Designing a minibinder against a Thalassolituus thioesterase-like protein

The target is a fluoroacetyl-CoA-specific thioesterase-like domain-containing protein from Thalassolituus.

Target sequence, possibly a single domain: MHIGQSYVFNYRVTESDTCALTATDQVKVLSTPQIVALMEHSARELLQPALVDGEALIVQTSILSVISPVSLGAELIIEASFQGVLHGLYETDISISDLAGVVARAQLVLSPGNTKDYYQAALKRQRGISAV

Starting binder: SGLRYEVRIRRRDELIRFSLEADPDLDPPTARVVSVTDANTGEPIEATVIAEVEKLEPNGDADFVLWVTWPDGTTVKVHDHAEPQ

The predicted pose of the binder on its target:
Amino acid sequence: MHIGQSYVFNYRVTESDTCALTATDQVKVLSTPQIVALMEHSARELLQPALVDGEALIVQTSILSVISPVSLGAELIIEASFQGVLHGLYETDISISDLAGVVARAQLVLSPGNTKDYYQAALKRQRGISAV
Amino acid sequence: SGLRYEVRIRRRDELIRFSLEADPDLDPPTARVVSVTDANTGEPIEATVIAEVEKLEPNGDADFVLWVTWPDGTTVKVHDHAEPQ
């Protein structure tokens, strides 16, 4: 992969992507968890060609800035840009924008790994806790 | 004959419009790039674009994949679900 190579997709905000700001508030805005999900999707699509069979990407670091609230029905442009590899980790810059400008951005650092090994590491940790 | 579609992306400070045509009567369906313009000014933008139809639905909605190469040699892959104009 070359530094500056990118992946872009467009996304329309649906009701399931939104949250109420309070228990009584009927105003629906794009939730921060869904912003992160869209960004991780873009990074995985960008980096998919660099993976071998059985590999997946695990996000190790996420530095997120939410710049503007986004309403239900908004048309978004999500772009992930490859920034290089450092210590075996994939570095990406990601932006979400609408026609007026950037509404969120992040830096994601992703580790390639086998999903079965990752799950076994979690089980090993849990077995260690249960033995205490 | 063919249906018309618009795909938009942001690159730096520019909003870029790809005008596409896809013919639902072809098997497999094909995509053609009609124009690449600045969405705000309407002026042409220099880019090499290869467009494919990934899926064409009976209602005319289409999933496009675009491979775009800019004059500086950088590339972007674009996925978009577009409704016909």

All structures and binding outcomes here are computed predictions, not measurements.

Do the binder mutations Arg8 to Tyr and Val65 to Thr undermine what the starting design does well? Prediction: no, they build on it. In the binder's first strand, Arg8's backbone hydrogen bond to target Asn10 gives way to Tyr8 packing against target Leu99, a hydrophobic partner suited to a ring. Binder Arg10 also gains contact with target Gly101, and binder His79 pairs its backbone with target Asn10. Position 65, in the fifth strand, makes no lasting contact either way, so Tyr8 is the likelier cause, though it is not tested alone. This mutant becomes the incumbent, the design to beat.

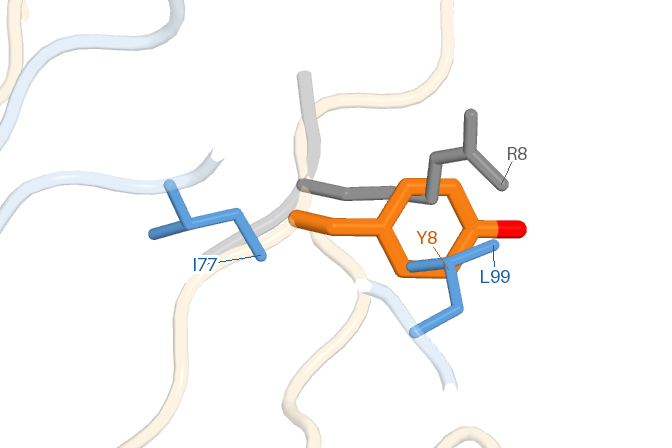
Arg8 to Tyr near target Ile77 and Leu99, with the old side chain gray, the new one orange and target residues blue. In every panel, a dashed line is a polar contact in that particular model; the text goes by what most predictions agree on, which may be fewer bonds.

Are Leu15 to Ala, His79 to Val and Glu83 to Met likely to strengthen binding? Prediction: no, they probably weaken it greatly. Ala15, in the second strand, scarcely reaches target Leu99, which leucine covered. Val79, in the sixth strand, cannot make histidine's hydrogen bond to target Tyr7 and loses the backbone link to target Asn10. Loop residue 83 gives up a faint contact with target Arg12, and binder Arg10 loses hydrogen bonds too, so the blame cannot be placed on one mutation.

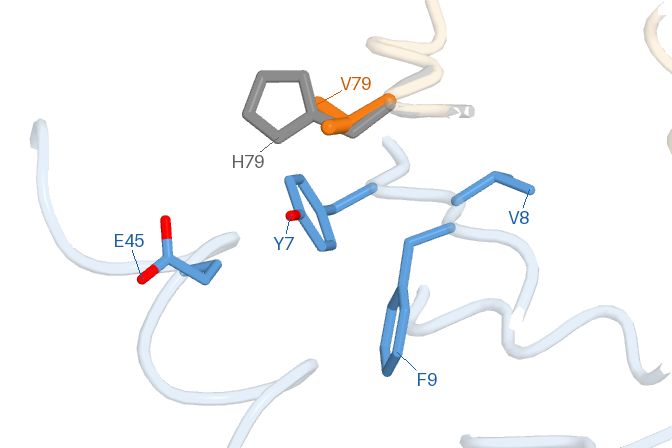
His79 to Val near target Tyr7, Val8, Phe9 and Glu45.

With Leu15 to Ile, Val76 to Trp, Lys77 to Phe and His79 to Leu, is the binder better, worse or equivalent? Prediction: much worse, with no reliable docking arrangement. In the incumbent, Leu15 touches target Leu99, while positions 76, 77 and 79 lie along target Ser6 to Val8, pairing backbones like neighbouring strands of a sheet. Bulky rings might crowd this seam, but there are no trustworthy new contacts to check.

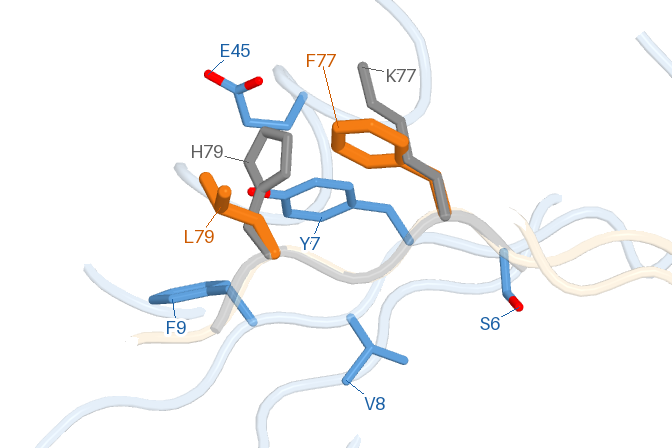
Lys77 to Phe and His79 to Leu, overlaid on the incumbent's pose near target Ser6, Tyr7, Val8 and Glu45.

What do Thr75 to Leu, Lys77 to Trp and Asp80 to Thr do to the interaction? Prediction: they tighten it. All sit in the sixth strand. Leu75 keeps its backbone pairing with target Ser6 and adds packing against target Gln5. Trp77 preserves lysine's contacts and extends to target Pro49, while Thr80 retains the hydrogen bond to target Asn10. Extra nonpolar contact along an intact seam may explain the gain, and this mutant is the new incumbent.

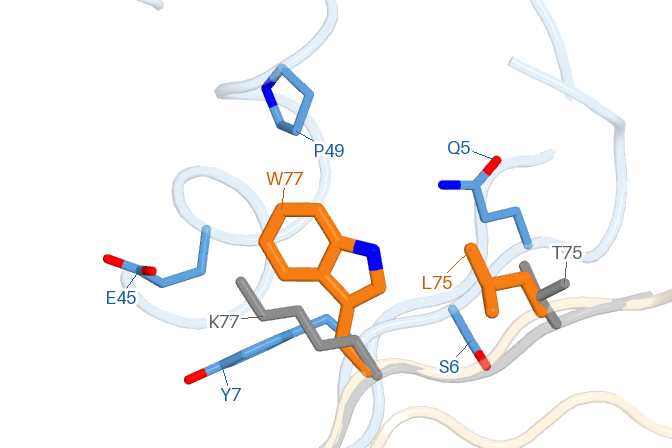
Lys77 to Trp and Thr75 to Leu near target Gln5, Ser6, Tyr7 and Pro49.

Do Ile9 to Tyr, Arg10 to Thr, His79 to Asn and Thr80 to His undermine the incumbent's strengths? Prediction: yes, severely, and no convincing complex emerges. The old residues touch target Val8, the region around Ser97, Tyr7 and Asn10, respectively. Threonine is probably too short to replace binder Arg10's hydrogen bonds to target Ser97 and the Asp98 backbone, although the other mutations may contribute.

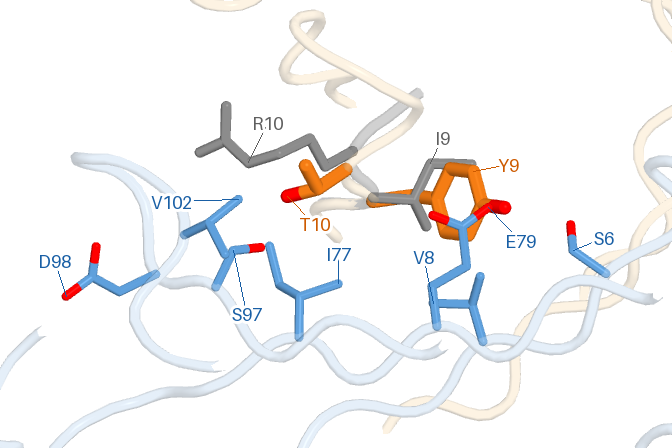
Arg10 to Thr and Ile9 to Tyr, overlaid on the incumbent's pose near target Val8, Ile77, Ser97 and Asp98.

Is Thr80 to Trp likely to strengthen binding? Prediction: yes, substantially. Threonine offers a hydrogen bond to target Asn10, whereas tryptophan lies against both Asn10 and Ile77 of the target. Binder Ile9 loses its contact with target Val8, yet the design still gains. Because this mutation comes alone, it earns the credit: a broad ring covering the target's surface appears more valuable here than a small polar contact. Trp80 joins the incumbent.

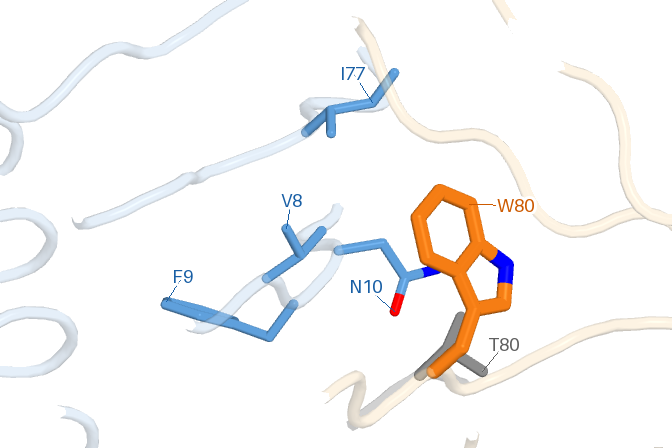
Thr80 to Trp near target Val8, Phe9, Asn10 and Ile77.

Do Arg10 to Lys, Leu75 to Tyr and Glu83 to Asp make a better, worse or equivalent binder? Prediction: a far worse one. Arginine's branched tip hydrogen-bonds to target Ser97 and the backbone of target Asp98 and Leu99; lysine keeps the charge but merely rests against Ser97. The shorter Asp83 loses the salt bridge that Glu83 makes with target Arg12 in the incumbent. Tyr75 keeps the backbone pairing and touches target Gln5, so the lost polar contacts seem the likelier problem.

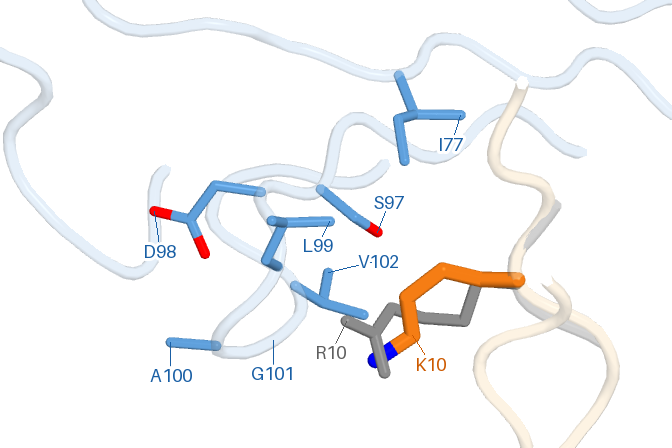
Arg10 to Lys near target Ser97, Asp98, Leu99 and Gly101.

How do Arg10 to Lys and Val76 to Ala affect the interaction? Prediction: they loosen it. Lys10 again lacks arginine's hydrogen bonds, suggesting that positive charge alone is insufficient. Ala76 gives up valine's packing against target Val8 and only grazes target Ser6. Binder Ile9 regains contact with target Val8, apparently without making up the difference.

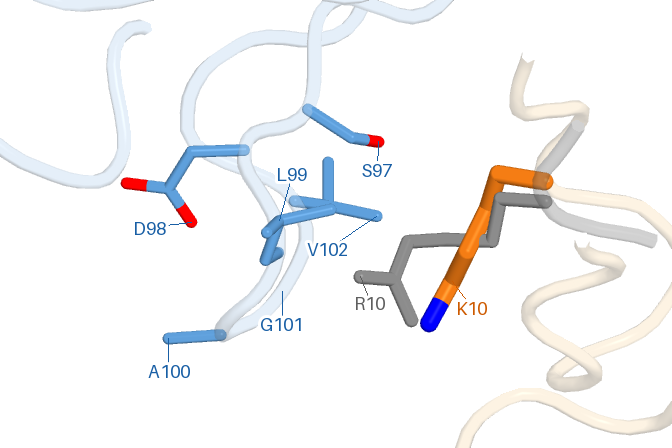
Arg10 to Lys near target Ser97 through Val102.

Do Arg10 to Gln and Val76 to Pro undermine what the incumbent does well? Prediction: yes, badly, leaving no dependable placement on the target. Glutamine is shorter than arginine and uncharged, so it may miss the target's Ser97 to Leu99 stretch. Proline replaces the valine that touches target Val8 and, lacking a backbone amide hydrogen, tends to disrupt strands. Either could be responsible.

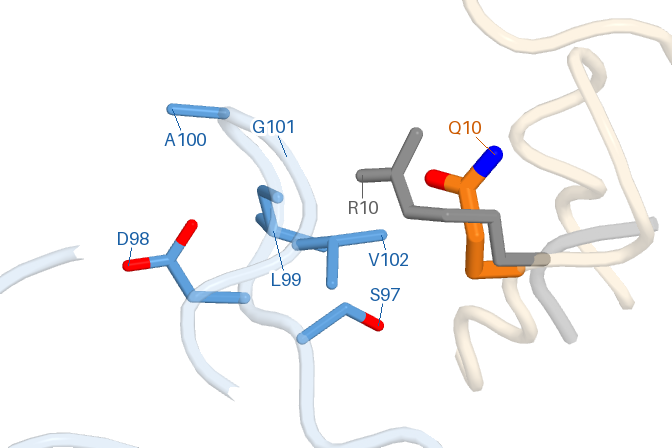
Arg10 to Gln, overlaid on the incumbent's pose near target Ser97, Asp98, Leu99 and Gly101.

Should Thr74 to Val, His79 to Lys and Trp80 to His strengthen binding? Prediction: no, they probably weaken it. Val74 touches target Gly4 just as threonine does. Lys79 still lies against target Tyr7 but loses the hydrogen bond to it. His80 hydrogen-bonds to target Asn10, yet its smaller ring no longer covers target Ile77, which fits the idea that coverage matters at this position.

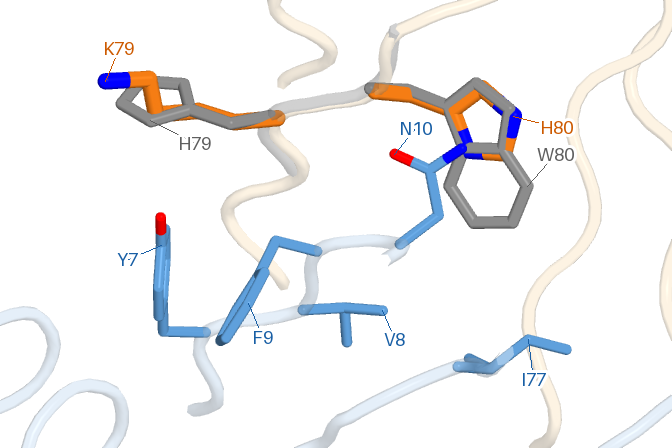
His79 to Lys and Trp80 to His near target Tyr7, Val8, Asn10 and Ile77.

How does a mutant with Tyr8 to Trp, Arg10 to Leu, Leu15 to Tyr and Val78 to Glu compare? Prediction: it is a much worse binder, with no credible bound position. Larger rings replace both residues that pack against target Leu99, and Leu10 cannot supply arginine's side-chain hydrogen bonds. Glu78 puts a charge where valine meets the nonpolar target Val8. Each is a plausible liability, and none is isolated.

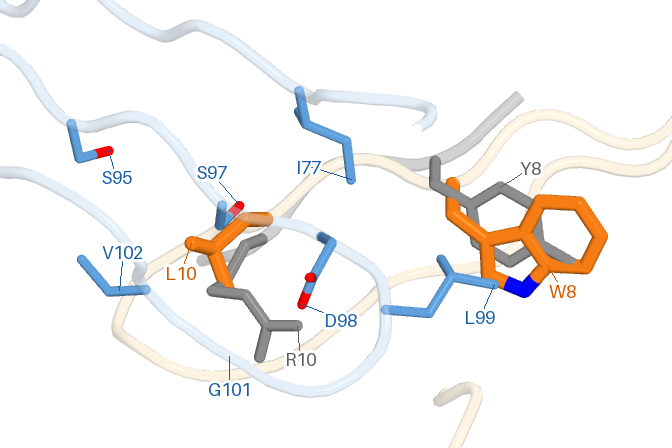
Arg10 to Leu and Tyr8 to Trp, overlaid on the incumbent's pose near target Ile77, Ser97, Asp98 and Leu99.

What do Val76 to Asn and His81 to Ser do to the interaction? Prediction: they loosen it. Ser81 keeps histidine's backbone hydrogen bond to target Asn10. Asn76 trades packing against target Val8 for hydrogen bonds to target Ser6 and Glu79. New hydrogen bonds need not help, since polar groups must shed water to form them, but the contacts do not settle the cause.

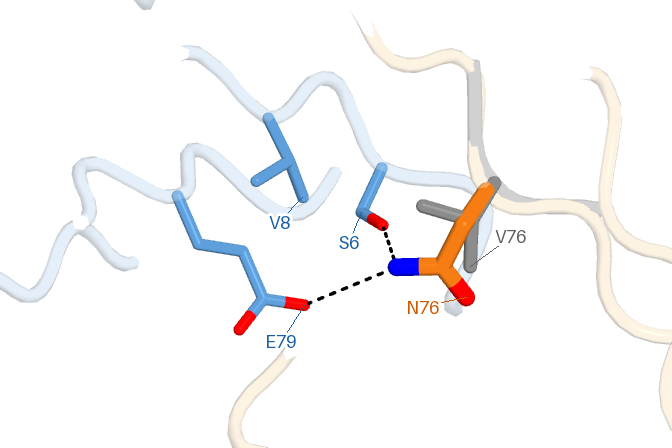
Val76 to Asn near target Ser6, Val8 and Glu79.

Does His79 to Asp undermine the incumbent? Prediction: no, it keeps pace. Aspartate reproduces histidine's hydrogen bond and packing with target Tyr7, and the backbone still pairs with target Val8. This position seems to accept quite different side chains if those contacts survive. With no clear gain, the incumbent keeps His79.

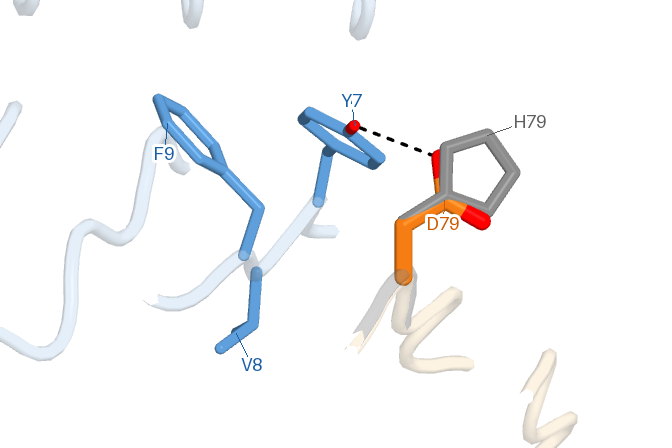
His79 to Asp near target Tyr7, Val8 and Phe9.

Is Leu75 to Thr likely to strengthen binding? Prediction: no, it is probably neutral. Both residues pair with target Ser6 through the backbone, which may be why the side chain matters little. Binder Thr74 and Arg10 lose some packing at no evident cost. The incumbent stays.

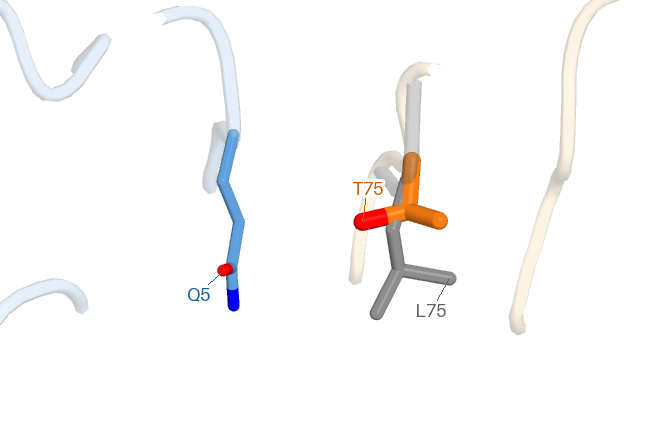
Leu75 to Thr near target Gln5.

Do Tyr8 to Lys and Leu15 to Phe give a better, worse or equivalent binder? Prediction: an equivalent one. Lys8 only brushes target Leu99, where tyrosine packed, but Phe15 covers both Leu99 and Ile77 of the target. Binder Arg10 loses its hydrogen bonds to target Ser97 and Asp98, while binder Ile9 and Leu75 gain contacts. Added packing may offset the losses, and the incumbent is unchanged.

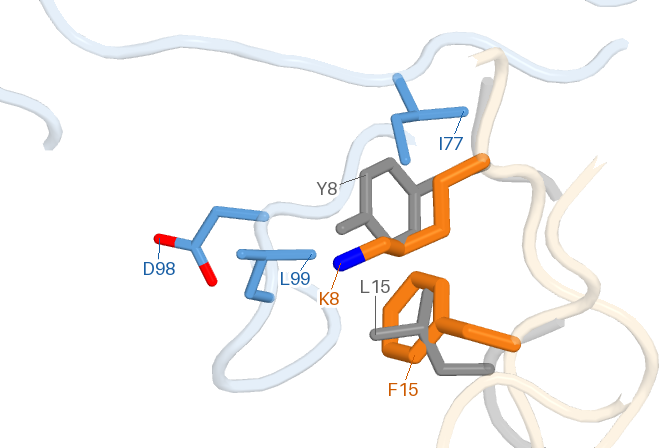
Leu15 to Phe and Tyr8 to Lys near target Ile77, Asp98 and Leu99.

What happens to the interaction with Tyr8 to Leu, Ile9 to Leu, Trp77 to Lys and His81 to Arg? Prediction: it loosens. Lys77 and Arg81 preserve their predecessors' contacts, Leu9 reaches target Ile77, and binder Arg11 gains a salt bridge to target Glu79. However, Leu8 has little hold on target Leu99, and binder Arg10 again lets go of target Ser97 and Asp98. That shift accompanies both replacements of Tyr8, hinting that the tyrosine helps position the arginine.

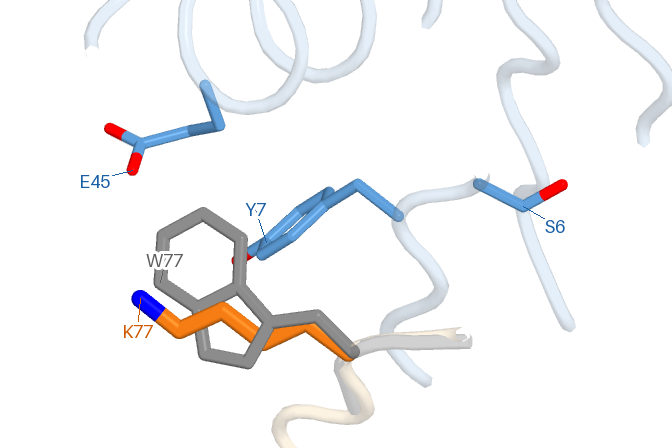
Trp77 to Lys near target Ser6, Tyr7 and Glu45.

Do Leu75 to Ser, Trp77 to Lys, Trp80 to Phe and His81 to Phe undermine the incumbent? Prediction: yes, heavily, and the complex can no longer be modelled with confidence. All lie in the sixth strand, which runs along target Ser6 to Asn10. Phenylalanine may cover target Ile77 less well than Trp80, and serine favors strands less than leucine, but both explanations are guesses.

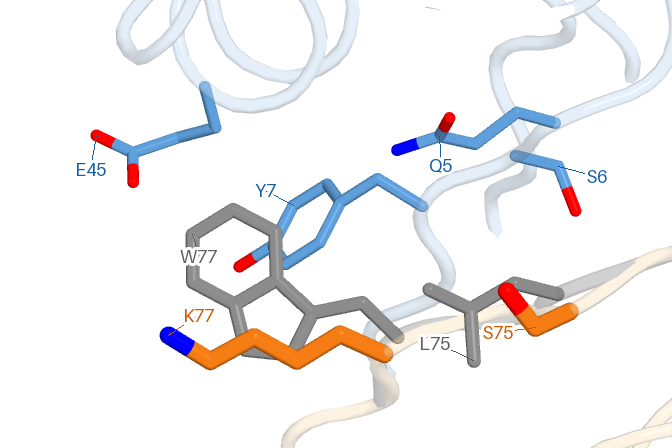
Trp77 to Lys and Leu75 to Ser, overlaid on the incumbent's pose near target Gln5, Ser6 and Tyr7.

Are Leu75 to Thr, Val76 to Ala, Trp77 to Lys and His79 to Asp likely to strengthen binding? Prediction: yes, they probably do. Thr75, Lys77 and Asp79 keep the backbone pairing with target Ser6 and Val8, and the last two retain their contacts with target Tyr7. Ala76 loses packing against target Val8, and Asp79 sits near the like-charged target Glu45, so the contacts do not explain the gain. The mutations at 75 and 79 are neutral alone and the others appear in weaker mutants, which shows how much context can matter. All four enter the incumbent.

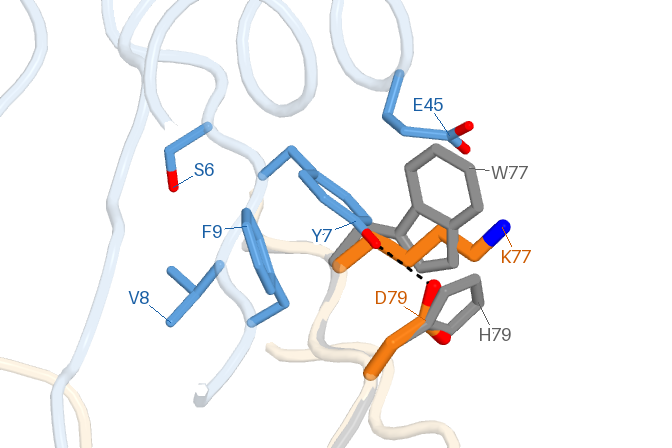
Trp77 to Lys and His79 to Asp near target Ser6, Tyr7, Val8 and Glu45.

With Arg10 to Met, Thr75 to Ser, Lys77 to Ile and Trp80 to Thr, is the binder better, worse or equivalent? Prediction: far worse. Ser75 and Ile77 keep the existing contacts. Met10 packs against target Ser97 and Gly101 but makes none of arginine's hydrogen bonds. Thr80 restores a hydrogen bond to target Asn10 while uncovering target Ile77, reversing an earlier large gain. Positions 10 and 80 are the likely culprits.

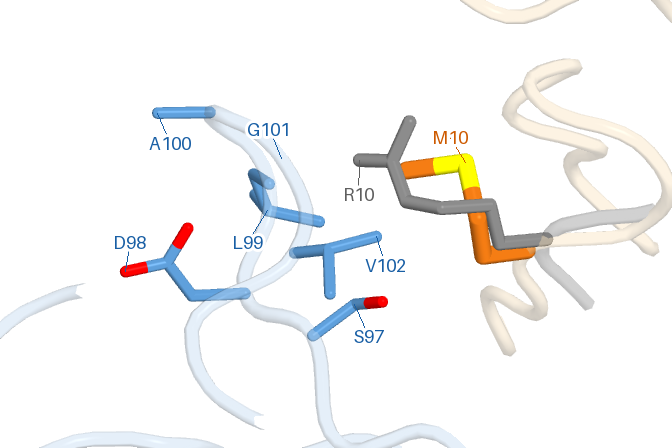
Arg10 to Met near target Ser97, Asp98, Leu99 and Gly101.

The best design is therefore the last incumbent, predicted to bind far better than the start through a confidently modelled interface. Its net mutations are Arg8 to Tyr, Val65 to Thr, Val76 to Ala, His79 to Asp and Asp80 to Trp.

Final binder: SGLRYEVYIRRRDELIRFSLEADPDLDPPTARVVSVTDANTGEPIEATVIAEVEKLEPNGDADFTLWVTWPDGTTAKVDWHAEPQ

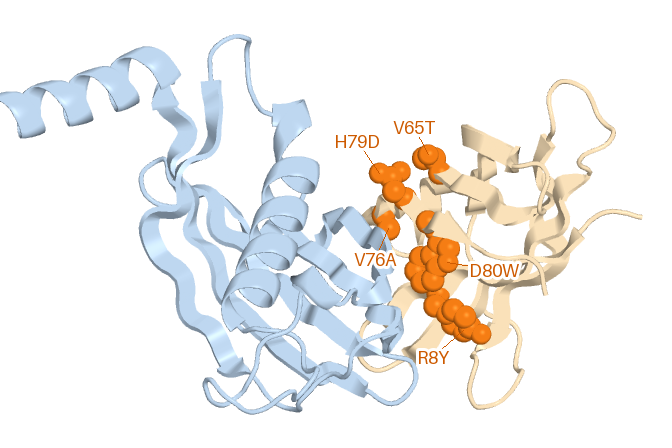
The final complex, with the target pale blue, the binder pale orange and side chains that differ from the start as orange spheres.

The predictions favor a binder whose sixth strand pairs with target Ser6 and Val8 through the backbone at positions 75, 77 and 79. Threonine or leucine serves at 75, lysine or tryptophan at 77, and histidine or aspartate at 79, where a hydrogen bond to target Tyr7 appears useful. The clearest preference is tryptophan at binder position 80, covering target Asn10 and Ile77.

They also favor arginine at binder position 10, reaching target Ser97 and the nearby backbone; every mutant replacing it fares worse, though always alongside other mutations. Target Leu99 suits hydrophobic partners such as binder Tyr8 and Leu15, while binder Val78 packs against target Val8 and binder Glu83 pairs with target Arg12. The predictions argue against shrinking Trp80 or treating lysine as a substitute for Arg10 and, less firmly, against proline or great bulk at 76 and a charge at 78.